# Mutating a nanobody against an ABM domain-containing protein

The target is an ABM domain-containing protein from Pseudonocardiaceae.

Target sequence: MTTTETGVFRVLLEIDIGDTPPSDFFAAWDRMAATAGRAPGILAQSLNAHTRETGRYFVVSEWDTPEDFRAFSAGEAHEELAKALKALGRTVSMTGMRQVRTSPPADPEERP

Starting nanobody, numbered sequentially along the chain: EVQLVESGGGLVQAGGSLRLSCVASGITIAGILMAWYRQPPGNERDWVATIWGSDTDYADSVKGRFTVSRDNAKNTLYLQMNSLEPEDTATYYCWDQLDNIWGQGTLVTVSS

A model of the two together, with the target as the first chain:
């Protein structure tokens, strides 16, 4: 098993939806994810709930480069979806991260 | 080199107006989460306004008097400050939260 350094760029976006029904928020995120999934440089995205605090969510997106993320963010499709998300919650923070190490899981034959 | 450079500060009488600019170079700020903060003399930095896409939010103390905007073609964030009060005296900073980049600040002094 080889640990590989990569240049994968990740964005962690924290959103607090307050008392908004989660189903409304999930529908808005699904539309944004479909649009972002076609963006140049997108690798992956997920919506994650805080394990204990209701209404607190985290979006993790993965991109080839920071410039790919910034180019997507400049677009009108992103603008429309960002408005829909803001109407359903409050953006708390946004943090860019560059992957510097990764470790794949062990081969299934090597695990109990 | 990546920079945010604020300008437009100065001395103004109470009731007056100023427009601050934050010019980004080395990064594209279109669509991303940007903010204005201010630091009154002897105090901590206080949040003033946030923009994500074209959606904006303001601290209660400036709501109705200040307007944040962004010109994507010029890669520039603005803060229009109207009906200035002596309590608005501070160094004003723009912030790219994604990469945690701050400008050097521009001083606004409001005389009574």
């Amino acid at each position: 098993m080889t640990t590989t350094e990569t240049g994968v760029f990740r964005v962690l976006l924290e959103i607090d939806i307050g008392d908004t029904p989660p189903s409304d928020f999930f529908a808005a995120w699904d539309r944004m994810a479909a649009t972002a999934g076609r963006a140049p440089g997108i690798l992956a995205q997920s919506l994650n709930a805080h394990t204990r605090e209701t209404g607190r969510y985290f979006v993790v997106s993965e991109w080839d480069t920071p410039e790919d993320f910034r180019a997507f963010s400049a677009g009108e499709a992103h603008e429309e979806l960002a408005k829909a998300l803001k109407a359903l919650g409050r953006t708390v923070s946004m943090t860019g991260m560059r992957q510097v190490r990764t470790s794949p899981p062990a081969d299934p034959e090597e695990r109990p | 080199e990546v920079q945010l450079v604020e300008s437009g500060g100065g001395l103004v009488q109470a009731g007056g107006s100023l427009r601050l600019s934050c010019v980004a170079s080395g990064i594209t700020i279109a669509g991303i989460l940007m903010a204005w903060y201010r630091q009154p003399p002897g105090n901590e930095r206080d949040w003033v306004a946030t923009i994500w896409g074209s959606d904006t939010d303001y601290a209660d103390s400036v709501k109705g008097r200040f307007t944040v905007s962004r010109d994507n073609a010029k890669n520039t964030l603005y803060l229009q400050m109207n009906s200035l009060e002596p309590e608005d005296t501070a160094t004003y900073y723009c912030w790219d939260q994604l990469d945690n980049i701050w400008g050097q600040g521009t001083l606004v002094t409001v005389s009574s």

Every structure and binding effect described here is a computational prediction, not a measurement.

## 1. What happens when Asp55 becomes Thr?

Result: Asp55 to Thr, in the nanobody's CDR2 loop, gives a better predicted binder and becomes the baseline, the design that later mutants build on. Asp packs against target Lys86, while Thr also reaches Lys83 on the same helix. Lysine has a long hydrocarbon stem, and broader packing along these stems may explain the gain.

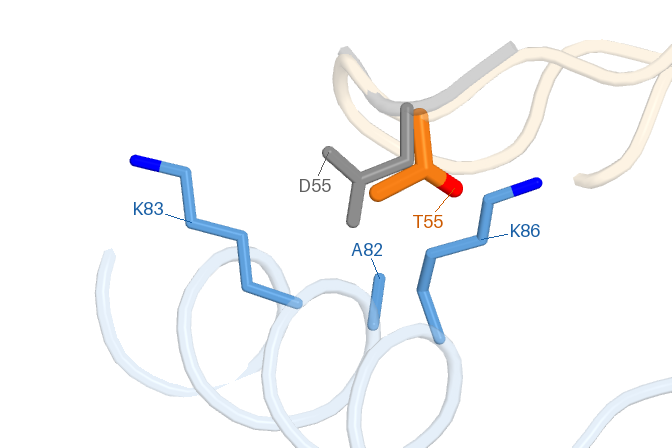
Asp55 (old side chain, gray) to Thr (new, orange), with target Ala82, Lys83 and Lys86 in blue. In every panel, a dashed line is a polar contact in that particular model; the discussion ignores those that don't recur across predictions.

## 2. How does Leu98 to Asn fare?

Result: This CDR3 mutation is predicted to be very harmful. Leu98 nestles among target Phe9, Val11, Phe69, Arg70, Met94 and Gly96, and its backbone hydrogen-bonds to that of Gly96. With Asn, no reliable complex emerges, probably because a polar amide is a poor match for such a greasy pocket.

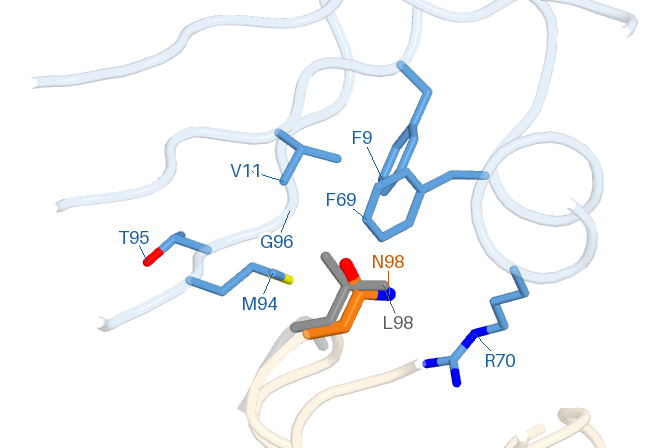
Leu98 to Asn, overlaid on the baseline pose, with target Phe9, Val11, Phe69 and Met94.

## 3. What about Gln97 to Phe?

Result: The mutant badly underperforms in silico. In the baseline, CDR3's Gln97 lies against target Ser93 and hydrogen-bonds to the backbone of Met94, in a strand. Phe cannot make that bond, which may be why the mutant has no dependable docked position.

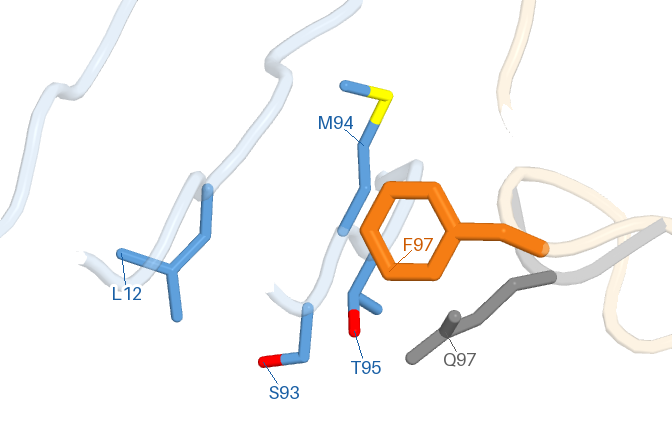
Gln97 to Phe, superimposed on the baseline pose, near target Ser93, Met94 and Thr95.

## 4. What does Asp57 to Thr do?

Result: The change is computed to be unfavorable. Both side chains at this CDR2 position only graze target Lys86, and nanobody Thr55 even gains contact with target Ala82. The contacts do not explain the decline, though losing a negative charge near a lysine could contribute.

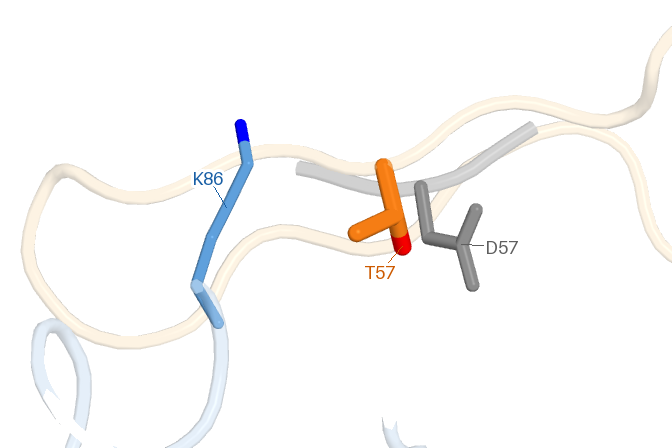
Asp57 to Thr beside target Lys86.

## 5. What if Gly31 becomes Gln?

Result: Gly31 to Gln, in CDR1, makes a much poorer predicted binder. Gly just brushes target Ser73 and His78, whereas Gln presses against Ser73 and Ala74. Nanobody Asp57 gains a salt bridge to target Lys86, but nanobody Ile32 loses its packing on target Phe69, Arg70 and Ser73. The added side chain seems to unseat the loop.

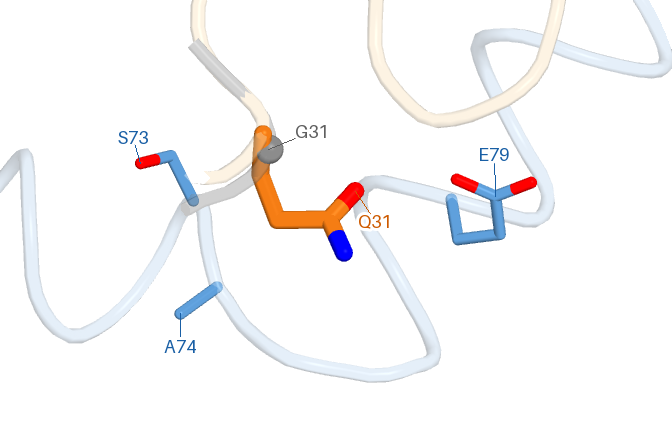
Gly31 to Gln with target Ser73, Ala74 and Glu79.

## 6. How does Asp99 to Asn turn out?

Result: The swap is computed to be strongly unfavorable. Asp99, in CDR3, forms a salt bridge with target Arg70, and the Asn mutant yields no trustworthy pose. Since Asn has nearly the same shape but is neutral, the charge itself appears to matter.

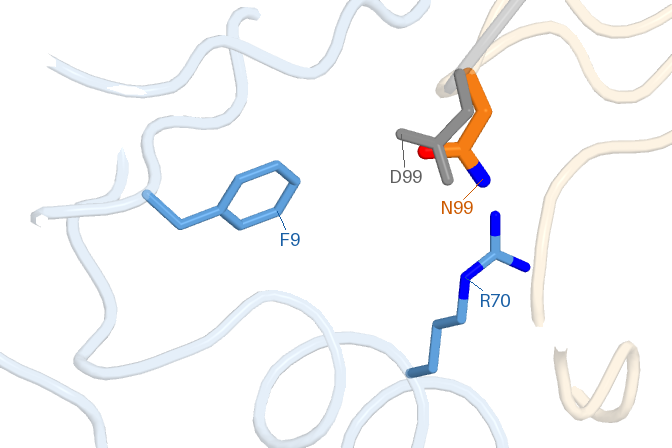
Asp99 to Asn, placed on the baseline pose, with target Phe9 and Arg70.

## 7. What comes of Thr55 to Glu?

Result: It is predicted to be harmless but no better, so Thr stays. Glu keeps the packing on target Lys83 and Lys86, while bringing a like charge close to target Glu79. Because acidic Glu matches Thr, the gain over Asp probably owes more to packing than to removing a charge.

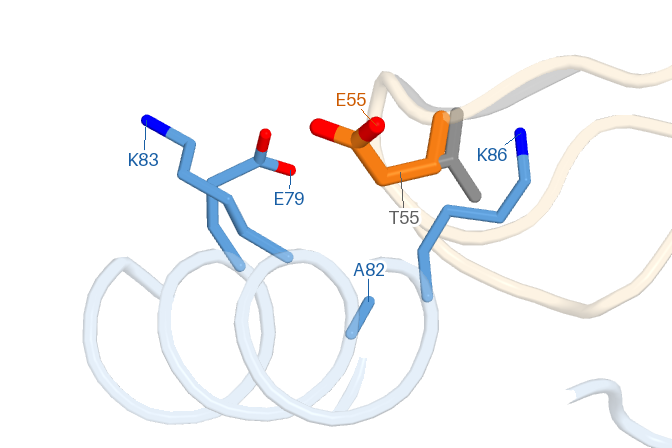
Thr55 to Glu among target Glu79, Ala82, Lys83 and Lys86.

## 8. What happens when Ile27 becomes Leu?

Result: Ile27 to Leu, in CDR1, performs about like the baseline in silico and is not kept. Both isomers rest against target Arg70, suggesting that this contact is indifferent to where the side chain branches.

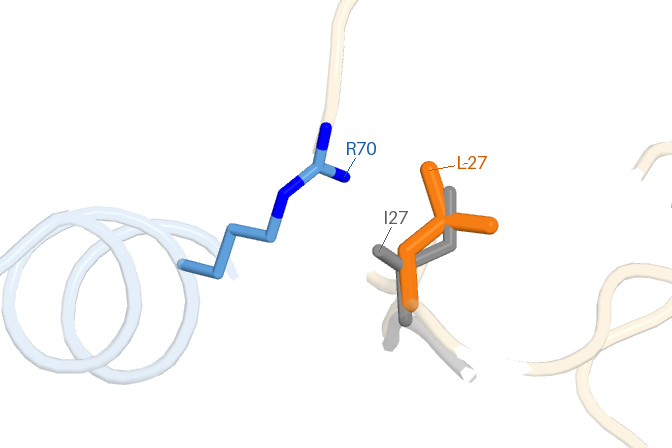
Ile27 to Leu next to target Arg70.

## 9. What about Ser54 to Arg?

Result: This CDR2 mutant is a far poorer predicted binder. Ser54 hydrogen-bonds to target Glu79 through both side chain and backbone. Arg keeps the backbone bond and forms a salt bridge with target Glu76, but approaches the like-charged Lys83.

Nanobody Thr55 picks up hydrogen bonds to target Glu79, and CDR1 rearranges: Ala30 trades packing on target Ala74 for a backbone bond to Ser73, and Ile32 leaves target Phe69 and Ser73. Repulsion and disturbed packing plausibly outweigh the new bonds.

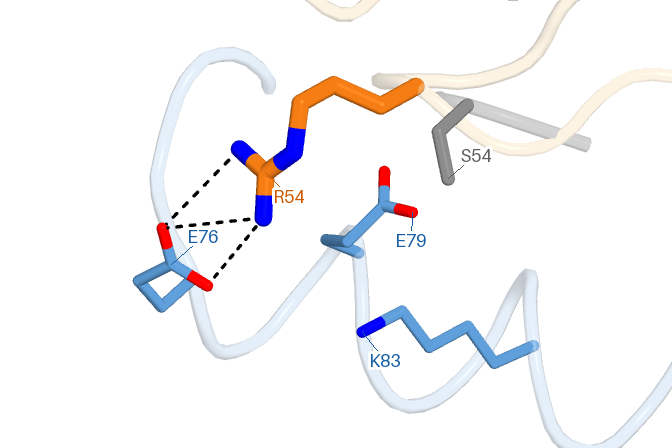
Ser54 to Arg with target Glu76, Glu79 and Lys83.

## 10. How does Gly53 to Asn fare?

Result: The mutation is predicted to be harmful. Gly53, in CDR2, skims target His78, Glu79 and Ala82. Asn packs against His78 and Glu79 and hydrogen-bonds to His78 and the Ser73 backbone. Nanobody Gly31, Thr55 and Asp57 gain contacts too, yet nanobody Ile32 comes away from target Phe69, Arg70 and Ser73. Extra polar bonds apparently do not repay that loss.

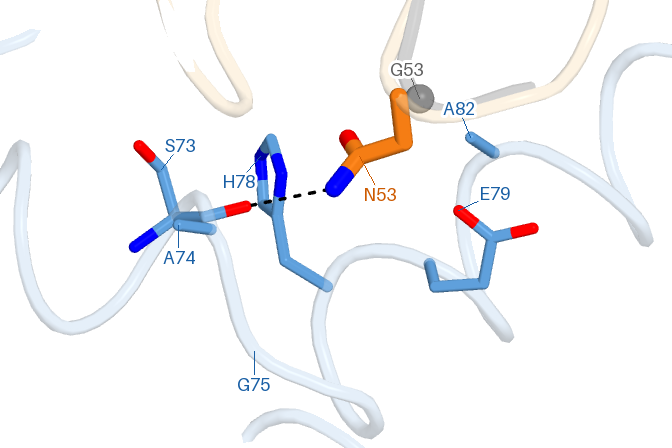
Gly53 to Asn with target Ser73, His78, Glu79 and Ala82.

## 11. What does Leu33 to Val do?

Result: This CDR1 change is computed to be neutral, and Leu stays. The shorter Val still contacts target Met94. Nanobody Ile32 swaps target Phe69 and Ser73 for Met94, and nanobody Thr55 reaches target Ala82, so gains and losses may cancel.

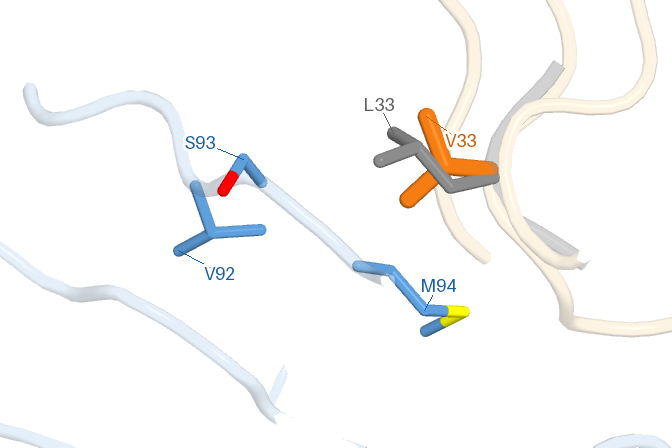
Leu33 to Val beside target Val92, Ser93 and Met94.

## 12. What if Gly31 becomes Ser?

Result: Gly31 to Ser underperforms by a wide margin in silico. Ser leans on target Ala74, where Gly only skimmed Ser73 and His78, and nanobody Ile32 loses contact with target Arg70. With Gln and Ser both costly, the loop may need glycine's tiny size or its backbone flexibility.

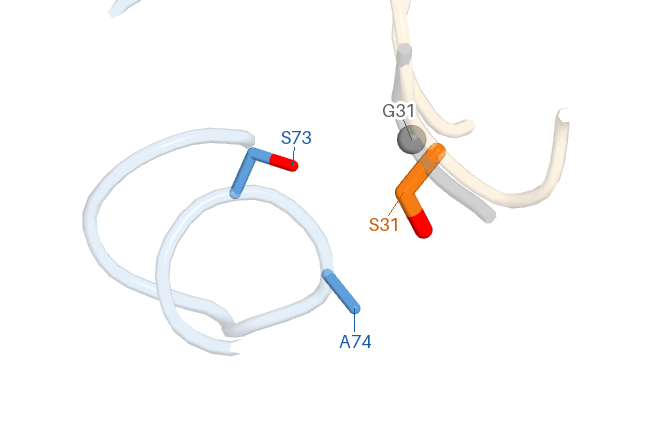
Gly31 to Ser near target Ser73 and Ala74.

## 13. What comes of Ile32 to Met?

Result: This CDR1 mutation is predicted to be helpful and joins Thr55 in the new baseline. Met keeps Ile's packing on target Phe69 and Arg70, though not on Ser73. In CDR2, Thr55 gains target Ala82, and Asp57 forms a salt bridge with target Lys86.

Those gains also appear in poorer mutants, so they are unlikely to be the whole story. Perhaps the flexible, unbranched Met lets both loops settle while staying against Phe69 and Arg70.

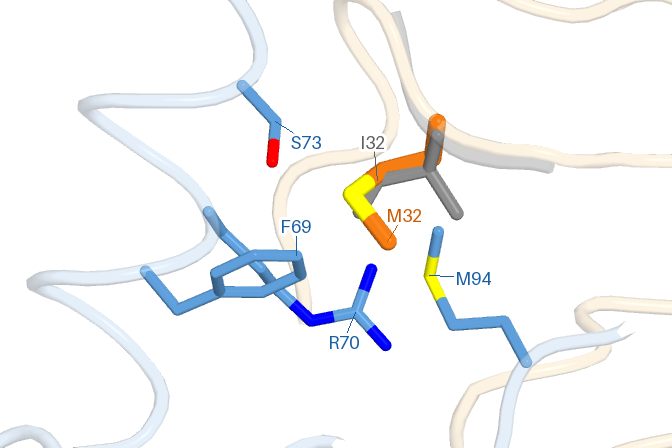
Ile32 to Met with target Phe69, Arg70, Ser73 and Met94.

## 14. How does Gly31 to Ser fare alongside Met32?

Result: It is again computed to be strongly unfavorable. Gly's light touch on target Ser73, Ala74 and His78 gives way to Ser packing on Ala74, and nanobody Ala30 loses its own contact with that residue. The preference for glycine holds with either Ile or Met next door.

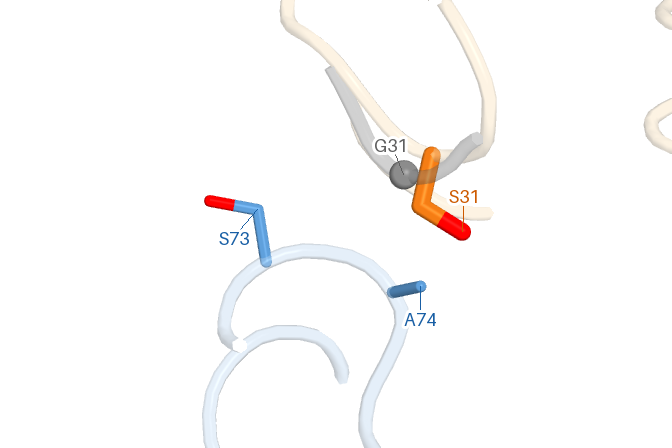
Gly31 to Ser in the Met32 design, with target Ser73 and Ala74.

## 15. What happens when Leu33 becomes Phe?

Result: Leu33 to Phe is a poorer predicted binder. Leu now lies along target Val92, Ser93 and Met94, while Phe contacts Thr91 and Met94. Nanobody Trp52 shifts from target Val92 to Thr91, nanobody Thr55 leaves target Ala82, and nanobody Gln97 loses its bond to the target's Met94 backbone. The ring seems too bulky for a spot that accepts Leu or Val.

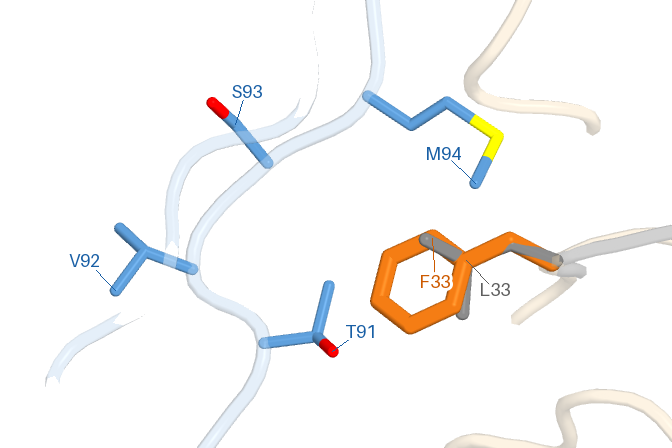
Leu33 to Phe along target Thr91, Val92, Ser93 and Met94.

## 16. What about Met32 to Phe?

Result: The mutant falls far short of the baseline in silico. Met fits against target Phe69 and Arg70, but with Phe no convincing complex is predicted. Both are hydrophobic, so the rigid ring's shape is the likely problem.

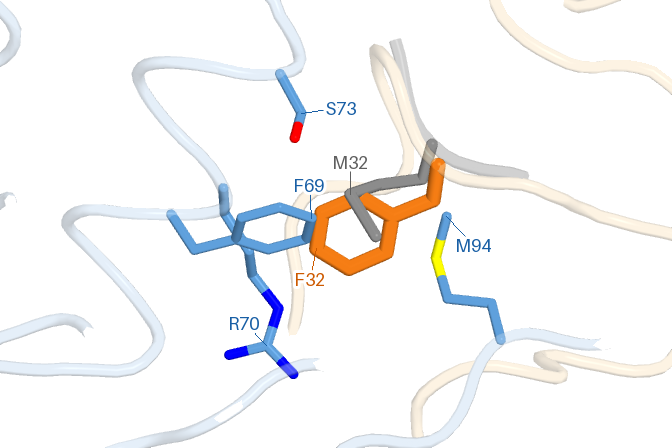
Met32 to Phe, overlaid on the baseline pose, with target Phe69, Arg70, Ser73 and Met94.

## 17. How does Met32 to Tyr turn out?

Result: Tyr is predicted to be very harmful as well. It hydrogen-bonds to target Arg70 and packs on Arg70 and Ser73, but gives up Met's contact with Phe69. Nanobody Ile27 and Thr28 both lose hold of target Arg70, and nanobody Leu33 leaves target Ser93. An aromatic ring here appears to push CDR1 out of place.

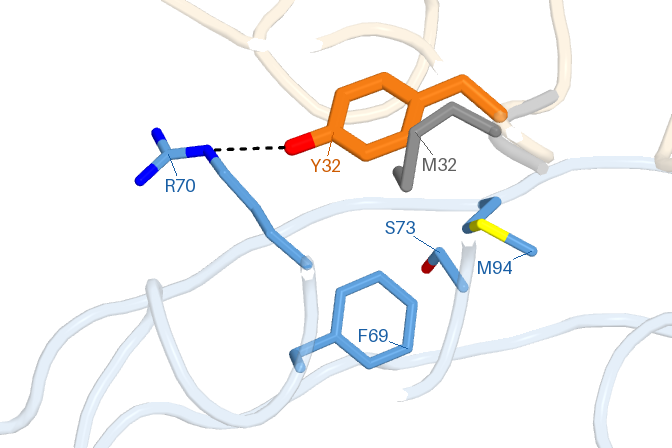
Met32 to Tyr with target Phe69, Arg70, Ser73 and Met94.

## 18. What does Gln97 to His do?

Result: The mutant underperforms in silico. His hardly reaches target Val92, Ser93 and Met94, losing Gln's packing on Ser93 and its bond to the Met94 backbone. Nanobody Leu33, Trp52 and Thr55 also shift or shed contacts. Neither His nor Phe seems able to replace the reach of Gln's flexible amide.

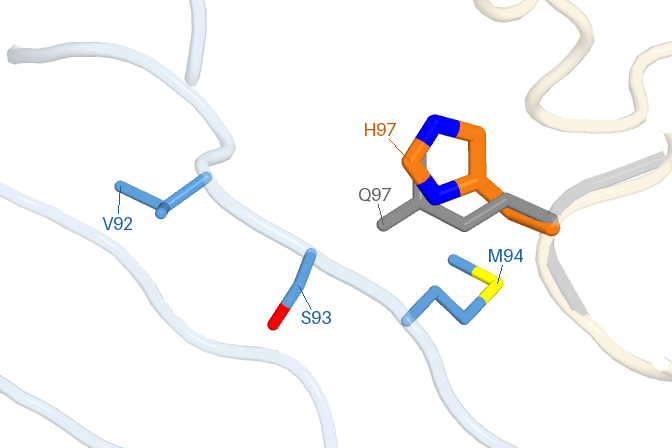
Gln97 to His beside target Val92, Ser93 and Met94.

## 19. What if Leu98 becomes Phe?

Result: Leu98 to Phe is computed to be unfavorable. Phe occupies much the same pocket and adds target Thr95, but loses Arg70 and the backbone bond to Gly96. Nanobody Met32, Leu33 and Trp52 lose contacts with target Arg70, Ser93 and Val92, respectively. Being hydrophobic probably makes Phe less damaging than Asn, while its size spoils the fit.

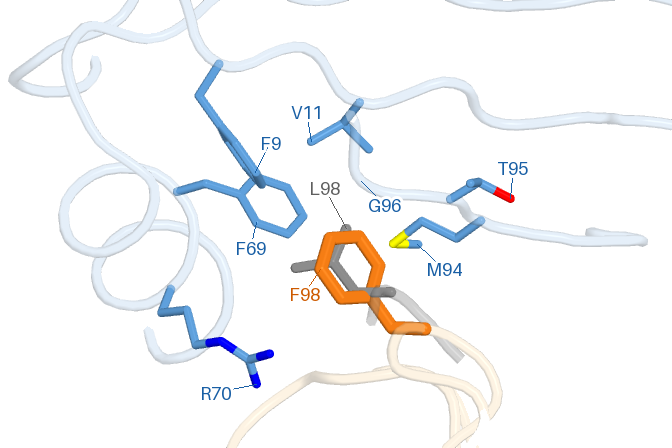
Leu98 to Phe with target Phe9, Val11, Phe69, Met94, Thr95 and Gly96.

## What does this target want from a binder?

The best design carries Asp55 to Thr and Ile32 to Met. It is a far better predicted binder than the starting nanobody, with a confidently modelled interface.

Final sequence: EVQLVESGGGLVQAGGSLRLSCVASGITIAGMLMAWYRQPPGNERDWVATIWGSTTDYADSVKGRFTVSRDNAKNTLYLQMNSLEPEDTATYYCWDQLDNIWGQGTLVTVSS

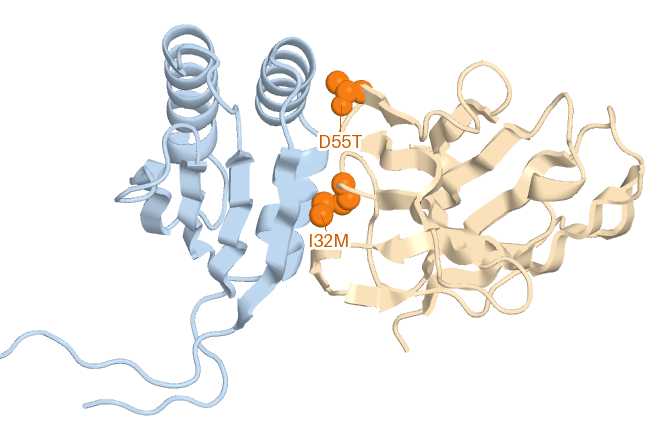
The final complex, with the target pale blue, the nanobody pale orange and the mutated side chains as orange spheres.

In CDR3, the predictions favor Leu98 for the target's hydrophobic pocket, Gln97 for bonding to its Met94 backbone, and a negative charge at position 99 for its Arg70. Nanobody Asp96 also pairs with that arginine, but is untested.

In CDR1, they favor Gly31 followed by a flexible Met32 against target Phe69 and Arg70. Position 27 accepts Ile or Leu, and position 33 Leu or Val.

In CDR2, Trp52, also untested, packs broadly between the target's helix and strands. Around it, the predictions favor Gly53, Ser54 bonding to target Glu79, Thr or Glu at 55 against the target's lysines, and Asp57, which ends up paired with target Lys86 and Arg90.

They disfavor rings at nanobody positions 32, 33, 97 and 98, side chains in place of Gly31 or Gly53, and Arg at 54. A new hydrogen bond or salt bridge is a poor trade in these models when it disturbs the packing already there.